Nanobody variants against TxLP4

The target was TxLP4 from Buthidae, possibly a single domain of it: MKALVLLLCCLPLLYADLETHKQYCALKRHDIMRACAIENRAGFAVETFRNCAVQVKFHQTLDELTEYVCKDTNSQEFMKFAACMDPPLEAENQTNPNFLDILQKCIRKAEKFQ

The starting nanobody, numbered sequentially along its chain, was: QVQLVESGGGLVQAGGSLRLSCAASGYTDDISLIGWFRQAPGKEREGVAAMIYSTGVTLYADSVKGRFTISRDKGKNTVYLQMDSLKPEDTATYYCAAGFKYSVVILWDQWGQGTQVTVSS

In silico complex, binder last:
Amino acid sequence: MKALVLLLCCLPLLYADLETHKQYCALKRHDIMRACAIENRAGFAVETFRNCAVQVKFHQTLDELTEYVCKDTNSQEFMKFAACMDPPLEAENQTNPNFLDILQKCIRKAEKFQ
Amino acid sequence: QVQLVESGGGLVQAGGSLRLSCAASGYTDDISLIGWFRQAPGKEREGVAAMIYSTGVTLYADSVKGRFTISRDKGKNTVYLQMDSLKPEDTATYYCAAGFKYSVVILWDQWGQGTQVTVSS
Repeated sequence: MKALVLLLCCLPLLYADLETHKQYCALKRHDIMRACAIENRAGFAVETFRNCAVQVKFHQTLDELTEYVCKDTNSQEFMKFAACMDPPLEAENQTNPNFLDILQKCIRKAEKFQ
Repeated sequence: QVQLVESGGGLVQAGGSLRLSCAASGYTDDISLIGWFRQAPGKEREGVAAMIYSTGVTLYADSVKGRFTISRDKGKNTVYLQMDSLKPEDTATYYCAAGFKYSVVILWDQWGQGTQVTVSS
């Protein structure tokens, strides 16, 4: 049970976080989402994004990196990116109340400019 | 603001080595990324090496991996590019660049003026 439960817990958690990353990738105005996060004391998400995205390909602009990472959300590159993002964001949410809720709010704000 | 000044370029024979330095002044706590780019005549600028400033994790272009090493002296705000086993195709102007933590649009916010590296056959 413990080993199987850990795998099931990790898989659903990664899957849920993967869906959030897919929502981010579907945005047309990633700059609005990033600005919203910074304005609402969730700028750590922007820093974490650039750290994880540049590990995939470091010689791009933020928008080029977003396009590169998001070009195929079923790719191994996207899965590597998502796996890089999730632990720091989860840790931040433990110490910064509503951190993940703020990110979801900022995604919804940016969706209005689609 | 952060200012970046490169040094250490020059002429070297193929197979040789050079060490570039990038002196950073200003608010280093605002730096998220620091790295090296190069541009050969008639070509687009390309990334060479980068470091995630907070963790020290290093990243390399495939063309220089195993030959070039990016490093930092944290106490002196200086970043280095050690270039070994140099080839004529490494001939370019080399630029130091820094990206800030909260930049919304661009990744590489500040650039040095560049230093020339020429590798002869």

All structures and outcomes here were computed, and none rests on a binding measurement.

1. F100W+Y102F changed the binder's CDR3, where the F100 backbone hydrogen-bonded to target R50 and Y102 packed against target I38 and G43. The variant was inferior by the score, so the starting design remained the template, the best design so far. Both replacements kept those contacts, and binder D109 gained a salt bridge to R50. Binder I52 lost its packing on target V54, which may have outweighed that gain.

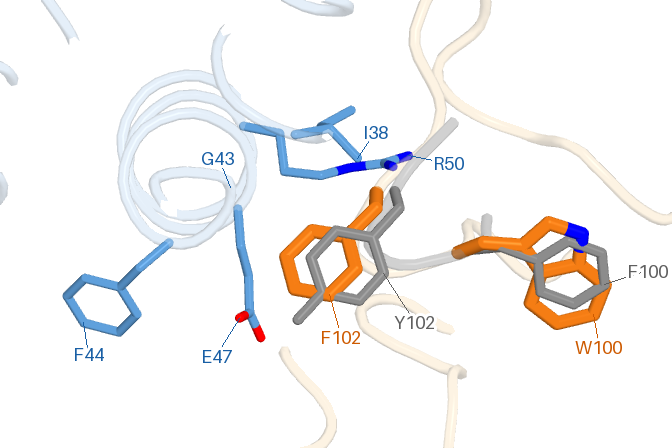
F100W+Y102F near target I38, G43 and R50, with old side chains in gray, new ones in orange and target residues in blue. Dashes in these pictures mark polar contacts in a single prediction; the discussion ignores those that don't recur across predictions.

2. F100L+I106S replaced the same phenylalanine and a CDR3 isoleucine that only grazed target R50 and L62. The pair was predicted to be advantageous and became the template. L100 kept the backbone hydrogen bond, and S106 remained just as peripheral. These contacts did not explain the gain, and neither edit could be credited alone.

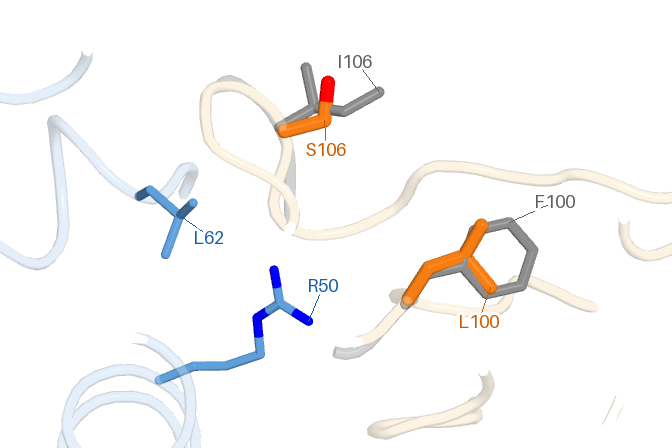
F100L+I106S beside target R50 and L62.

3. Y102D+V105G altered the tyrosine lying against target I38 and a CDR3 valine in slight contact with target R34 and L62. By the score, this variant was inferior. D102 still met I38, while binder G105 and L107 gained backbone hydrogen bonds to target L62 and Q60. However, binder V104 lost its packing on R34, and W108 its hydrogen bond to the target F58 backbone. A carboxylate against the nonpolar I38 may also have been costly.

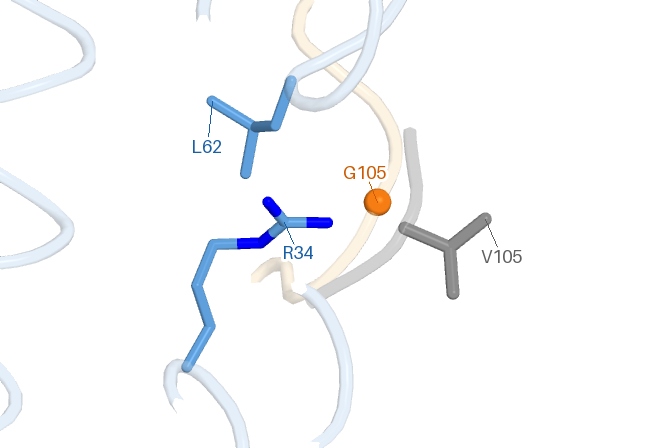
V105G with target R34 and L62.

4. Y102I+V104I changed the tyrosine at I38 along with V104, which packed on target R34 and A35 and hydrogen-bonded to R34 through its backbone. The combination was predicted to be severely damaging. No reliable complex emerged, leaving it unclear why two hydrophobic replacements fared so poorly.

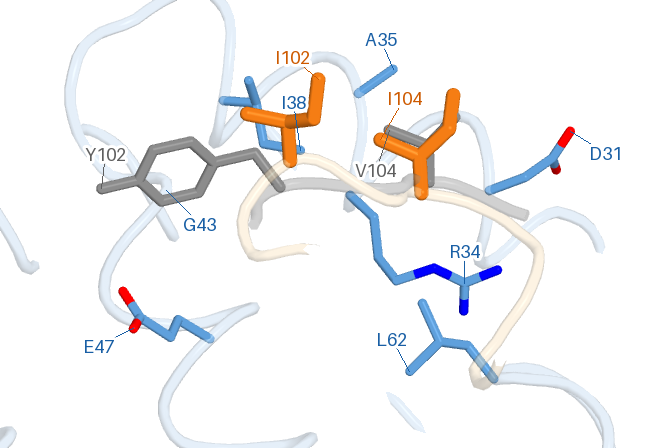
Y102I+V104I near target R34, A35 and I38.

5. Y102V+V104T put smaller beta-branched residues at the same positions, which faced I38, R34 and A35 on a target helix. The result was far inferior to the template by the score. V102 hardly reached I38, and T104 kept the backbone bond and A35 contact but no longer packed on R34. Binder W108 again lost its bond to F58. Contacts gained elsewhere apparently did not make up for these losses.

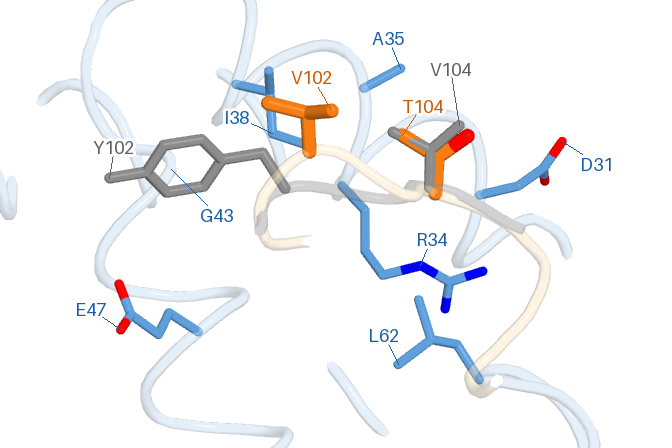
Y102V+V104T alongside target R34, A35 and I38.

6. I52Y+W108M replaced the CDR2 isoleucine packed against target N51, V54 and Q55, and the CDR3 tryptophan bonded to the F58 backbone. Heavy damage was predicted, and the binder could not be placed with confidence. Tyrosine may have been too bulky against the helix, and methionine lacks the indole's hydrogen-bond donor; either could have been responsible.

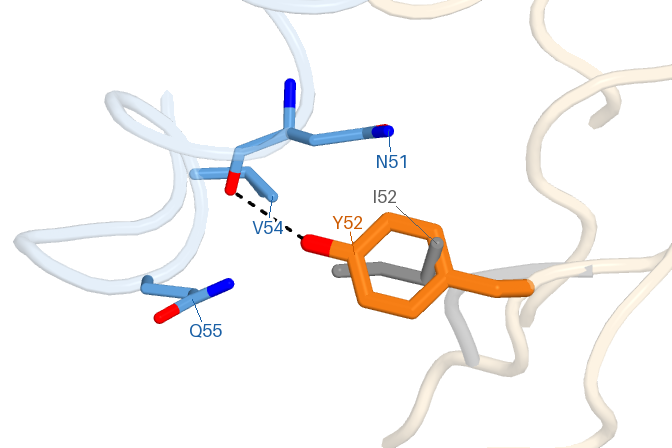
I52Y facing target N51, V54 and Q55.

7. S54N+V104D changed a CDR2 serine that brushed target N51 and the valine on R34 and A35. This variant scored as inferior. N54 only skimmed target E47. D104 retained the backbone bond and packed on I38 instead of R34 and A35, forming no salt bridge with the arginine. An uncompensated charge was one plausible cost, and the renewed loss of the bond from binder W108 to F58 was another.

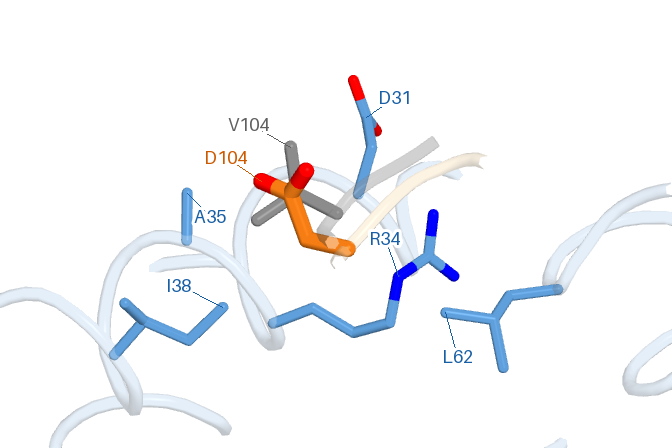
V104D among target D31, R34, A35 and I38.

8. I52T+Y102G shrank the isoleucine on target N51, V54 and Q55 and removed the ring resting on I38. The variant was far superior by the score and became the template. T52 kept N51 and V54, while G102 made only marginal contact with I38. Binder F37, V57 and L59 gained packing on target F58, V54 and K57, respectively, although L33 left V54, L59 left Q55 and V104 stopped packing on R34. Less bulk, or glycine's backbone freedom, may have let the binder settle differently, but the two contributions could not be separated.

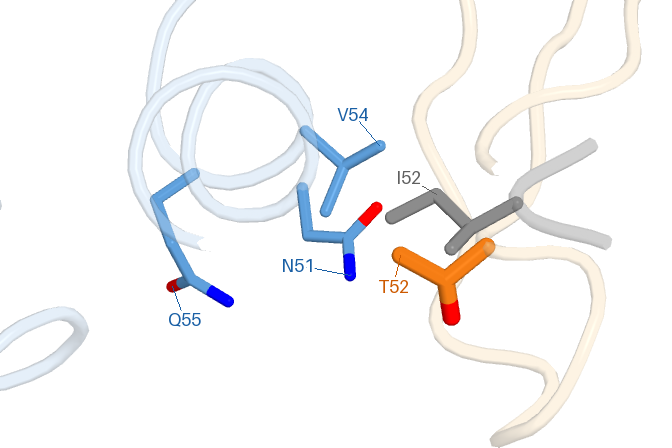
I52T against target N51, V54 and Q55.

9. L100F+V104L restored phenylalanine at the backbone contact with R50 and enlarged V104, which now packed on target D31 and A35 while still bonding to R34. The edits were predicted to be tolerated, with no clear gain, and the template was kept. Both backbone bonds survived, and L104 packed on R34, A35 and I38. Binder L107 added a backbone hydrogen bond to R50, and D109 a salt bridge. Evidently, extra contacts did not guarantee a better prediction.

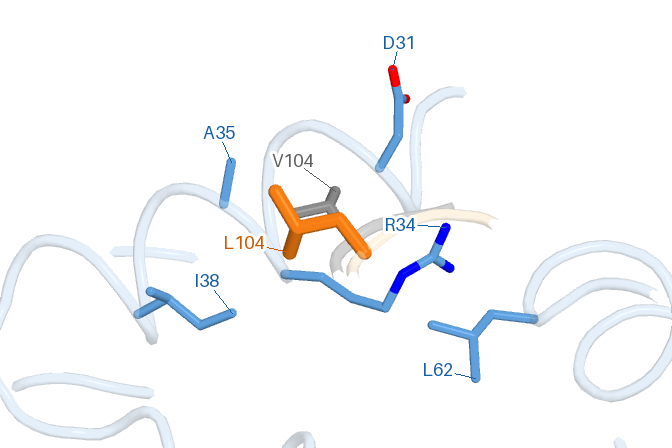
L100F+V104L at position 104, with target R34, A35 and I38.

10. G102Y+L107D returned tyrosine to the edge of I38 and replaced a leucine that packed on target R50, H59, Q60, T61 and L62, with a backbone bond to Q60. The prediction was strongly damaging, with no dependable binding geometry. Placing a charge in so enclosed a position was a likely cause, although reversing the glycine edit may also have contributed.

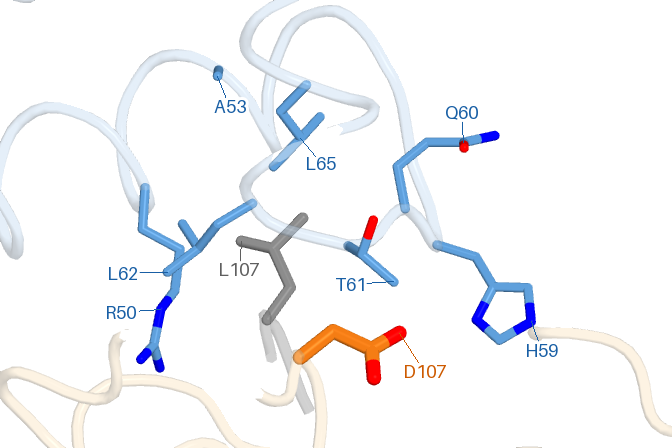
L107D amid target R50, H59, Q60, T61 and L62.

11. T52Y+V104W introduced aromatic rings where threonine met target N51 and V54 and valine met D31, R34 and A35. By the score it was much inferior, and the model found no convincing arrangement. Both sites faced target helices, where large rings may not have fitted. This echoed the result with tyrosine at 52 in variant 6, again without isolating it.

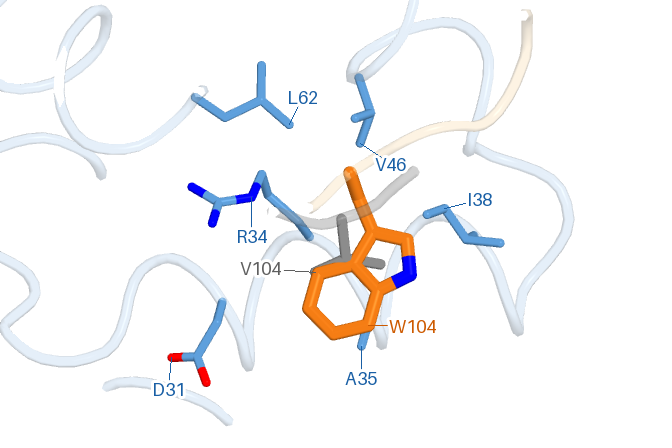
V104W near target D31, R34, A35 and I38.

12. L33R+L100W changed a CDR1 leucine packed on target R50 and the leucine whose backbone bonded to that same arginine. The pair was predicted to be highly damaging and gave no trustworthy complex. Repulsion between binder R33 and target R50 was plausible, though the tryptophan, also present in variant 1, could have shared the blame.

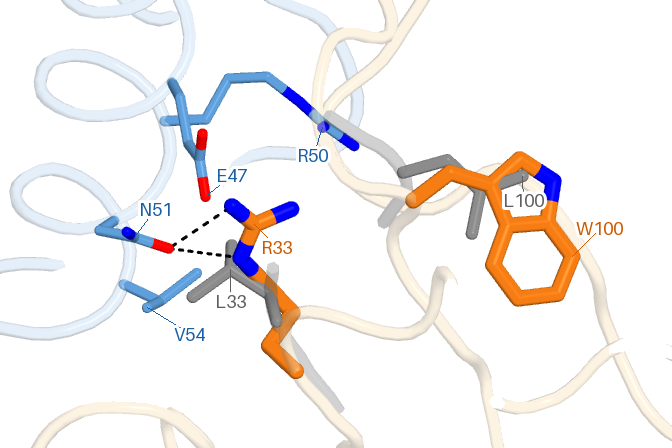
L33R+L100W near target E47, R50, N51 and V54.

13. V104P+W108D replaced the valine at D31, R34 and A35 and the tryptophan, which in this template hydrogen-bonded to the target H59 backbone. The score was far inferior, and the binder's position was unresolved. Proline restricts the backbone and lacks an amide hydrogen, while an aspartate side chain cannot donate a hydrogen bond as the indole can. Either might have unsettled CDR3.

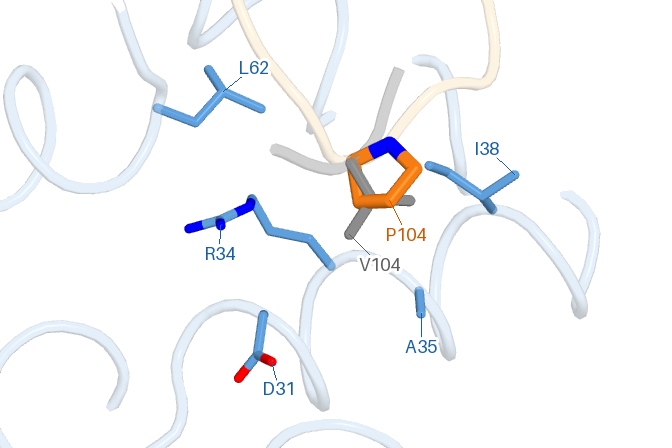
V104P beside target D31, R34 and A35.

14. L100F+V104N revisited the residue bonded to R50 and the valine packed on D31 and A35. This variant was predicted to be tolerated, roughly matching the template without replacing it. Both backbone bonds persisted, N104 added another hydrogen bond to R34 and packed on R34 and I38, and binder W108 gained packing on target Q60. Position 104 therefore seemed able to accept a neutral polar side chain.

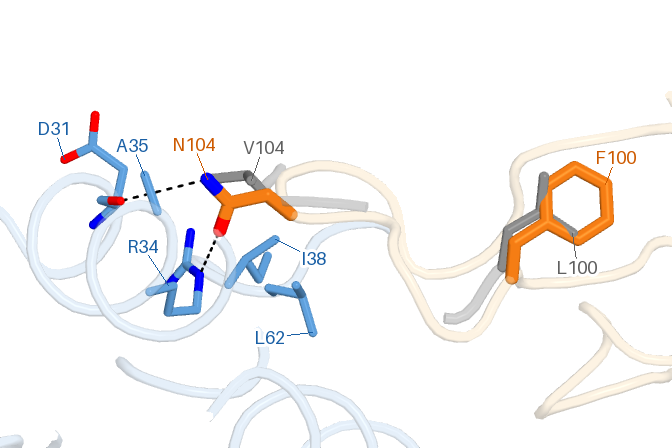
L100F+V104N with target R34, A35 and I38.

15. L59M+L100W changed the CDR2 leucine lying across target V54, K57 and F58, together with the leucine bonded to R50. Substantial damage was predicted. W100 kept the backbone bond, and M59 kept V54 and F58 but traded K57 for Q55. Binder T52 and V57 both lost V54, while CDR1 gained contacts with E47, N51 and V54. The pattern suggested a shift that weakened CDR2 packing, which either edit could have caused.

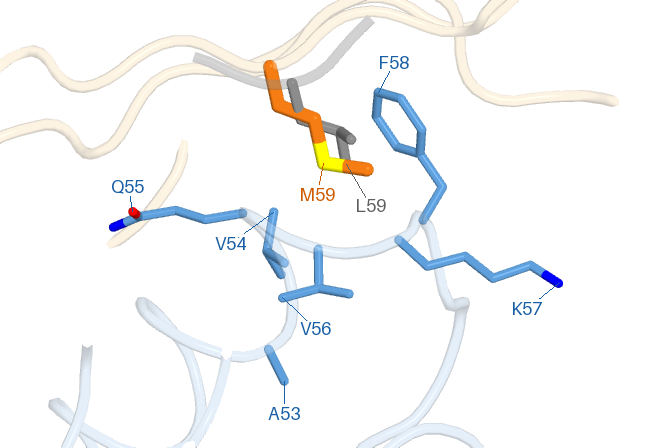
L59M near target V54, Q55, K57 and F58.

16. L59I+L100F moved the branch point of the side chain on V54, K57 and F58 and again altered the residue at R50. The variant proved markedly inferior by the score. F100 kept its backbone bond, but I59 packed only on Q55 and F58. Binder T52 and V57 lost V54, and F37 lost F58. Since L100F had appeared in two tolerated variants, the beta-branched isoleucine was the likelier cause.

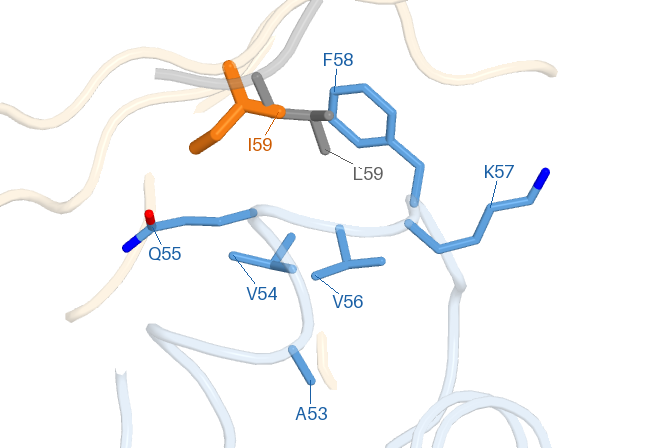
L59I near target V54, Q55, K57 and F58.

The best design overall was variant 8, carrying I52T+F100L+Y102G+I106S. It was far superior to the start by the score, with a confidently predicted interface, and its sequence was: QVQLVESGGGLVQAGGSLRLSCAASGYTDDISLIGWFRQAPGKEREGVAAMTYSTGVTLYADSVKGRFTISRDKGKNTVYLQMDSLKPEDTATYYCAAGLKGSVVSLWDQWGQGTQVTVSS

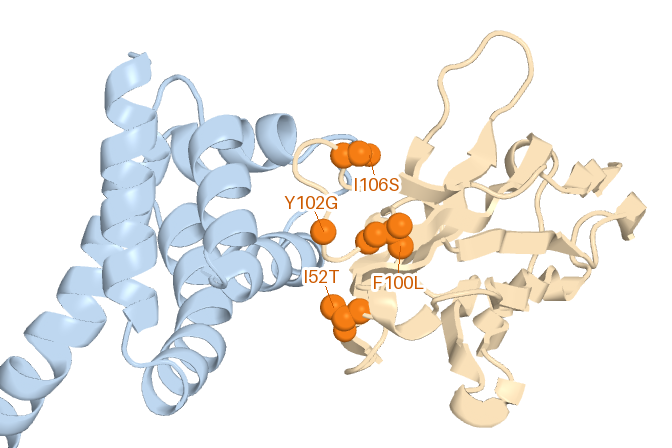
The final complex, with the target in pale blue, the binder in pale orange and side chains that differ from the start as orange spheres.

Against TxLP4, the predictions favored close packing on target V54 and F58, supplied by binder F37, A50, T52, V57 and L59. Leucine was preferred at 59, and threonine at 52 together with glycine at 102. In CDR3, they favored a hydrophobic L107 against target R50 and the H59 to L62 stretch, with W108 hydrogen-bonded to the target loop's backbone.

Much of the remaining modelled interface used the binder's backbone, with 100 and 103 bonding to target R50, 104 to R34, 105 to L62 and 107 to Q60. Leucine or phenylalanine suited position 100, and valine, leucine or asparagine suited 104.

The predictions disfavored variants with tyrosine at 52, methionine or isoleucine at 59, tryptophan at 100 or 104, proline at 104, arginine at 33, aspartate at 102, 104 or 107, or a replacement for W108. Because every edit came with a partner, these preferences remained inferences from pairs.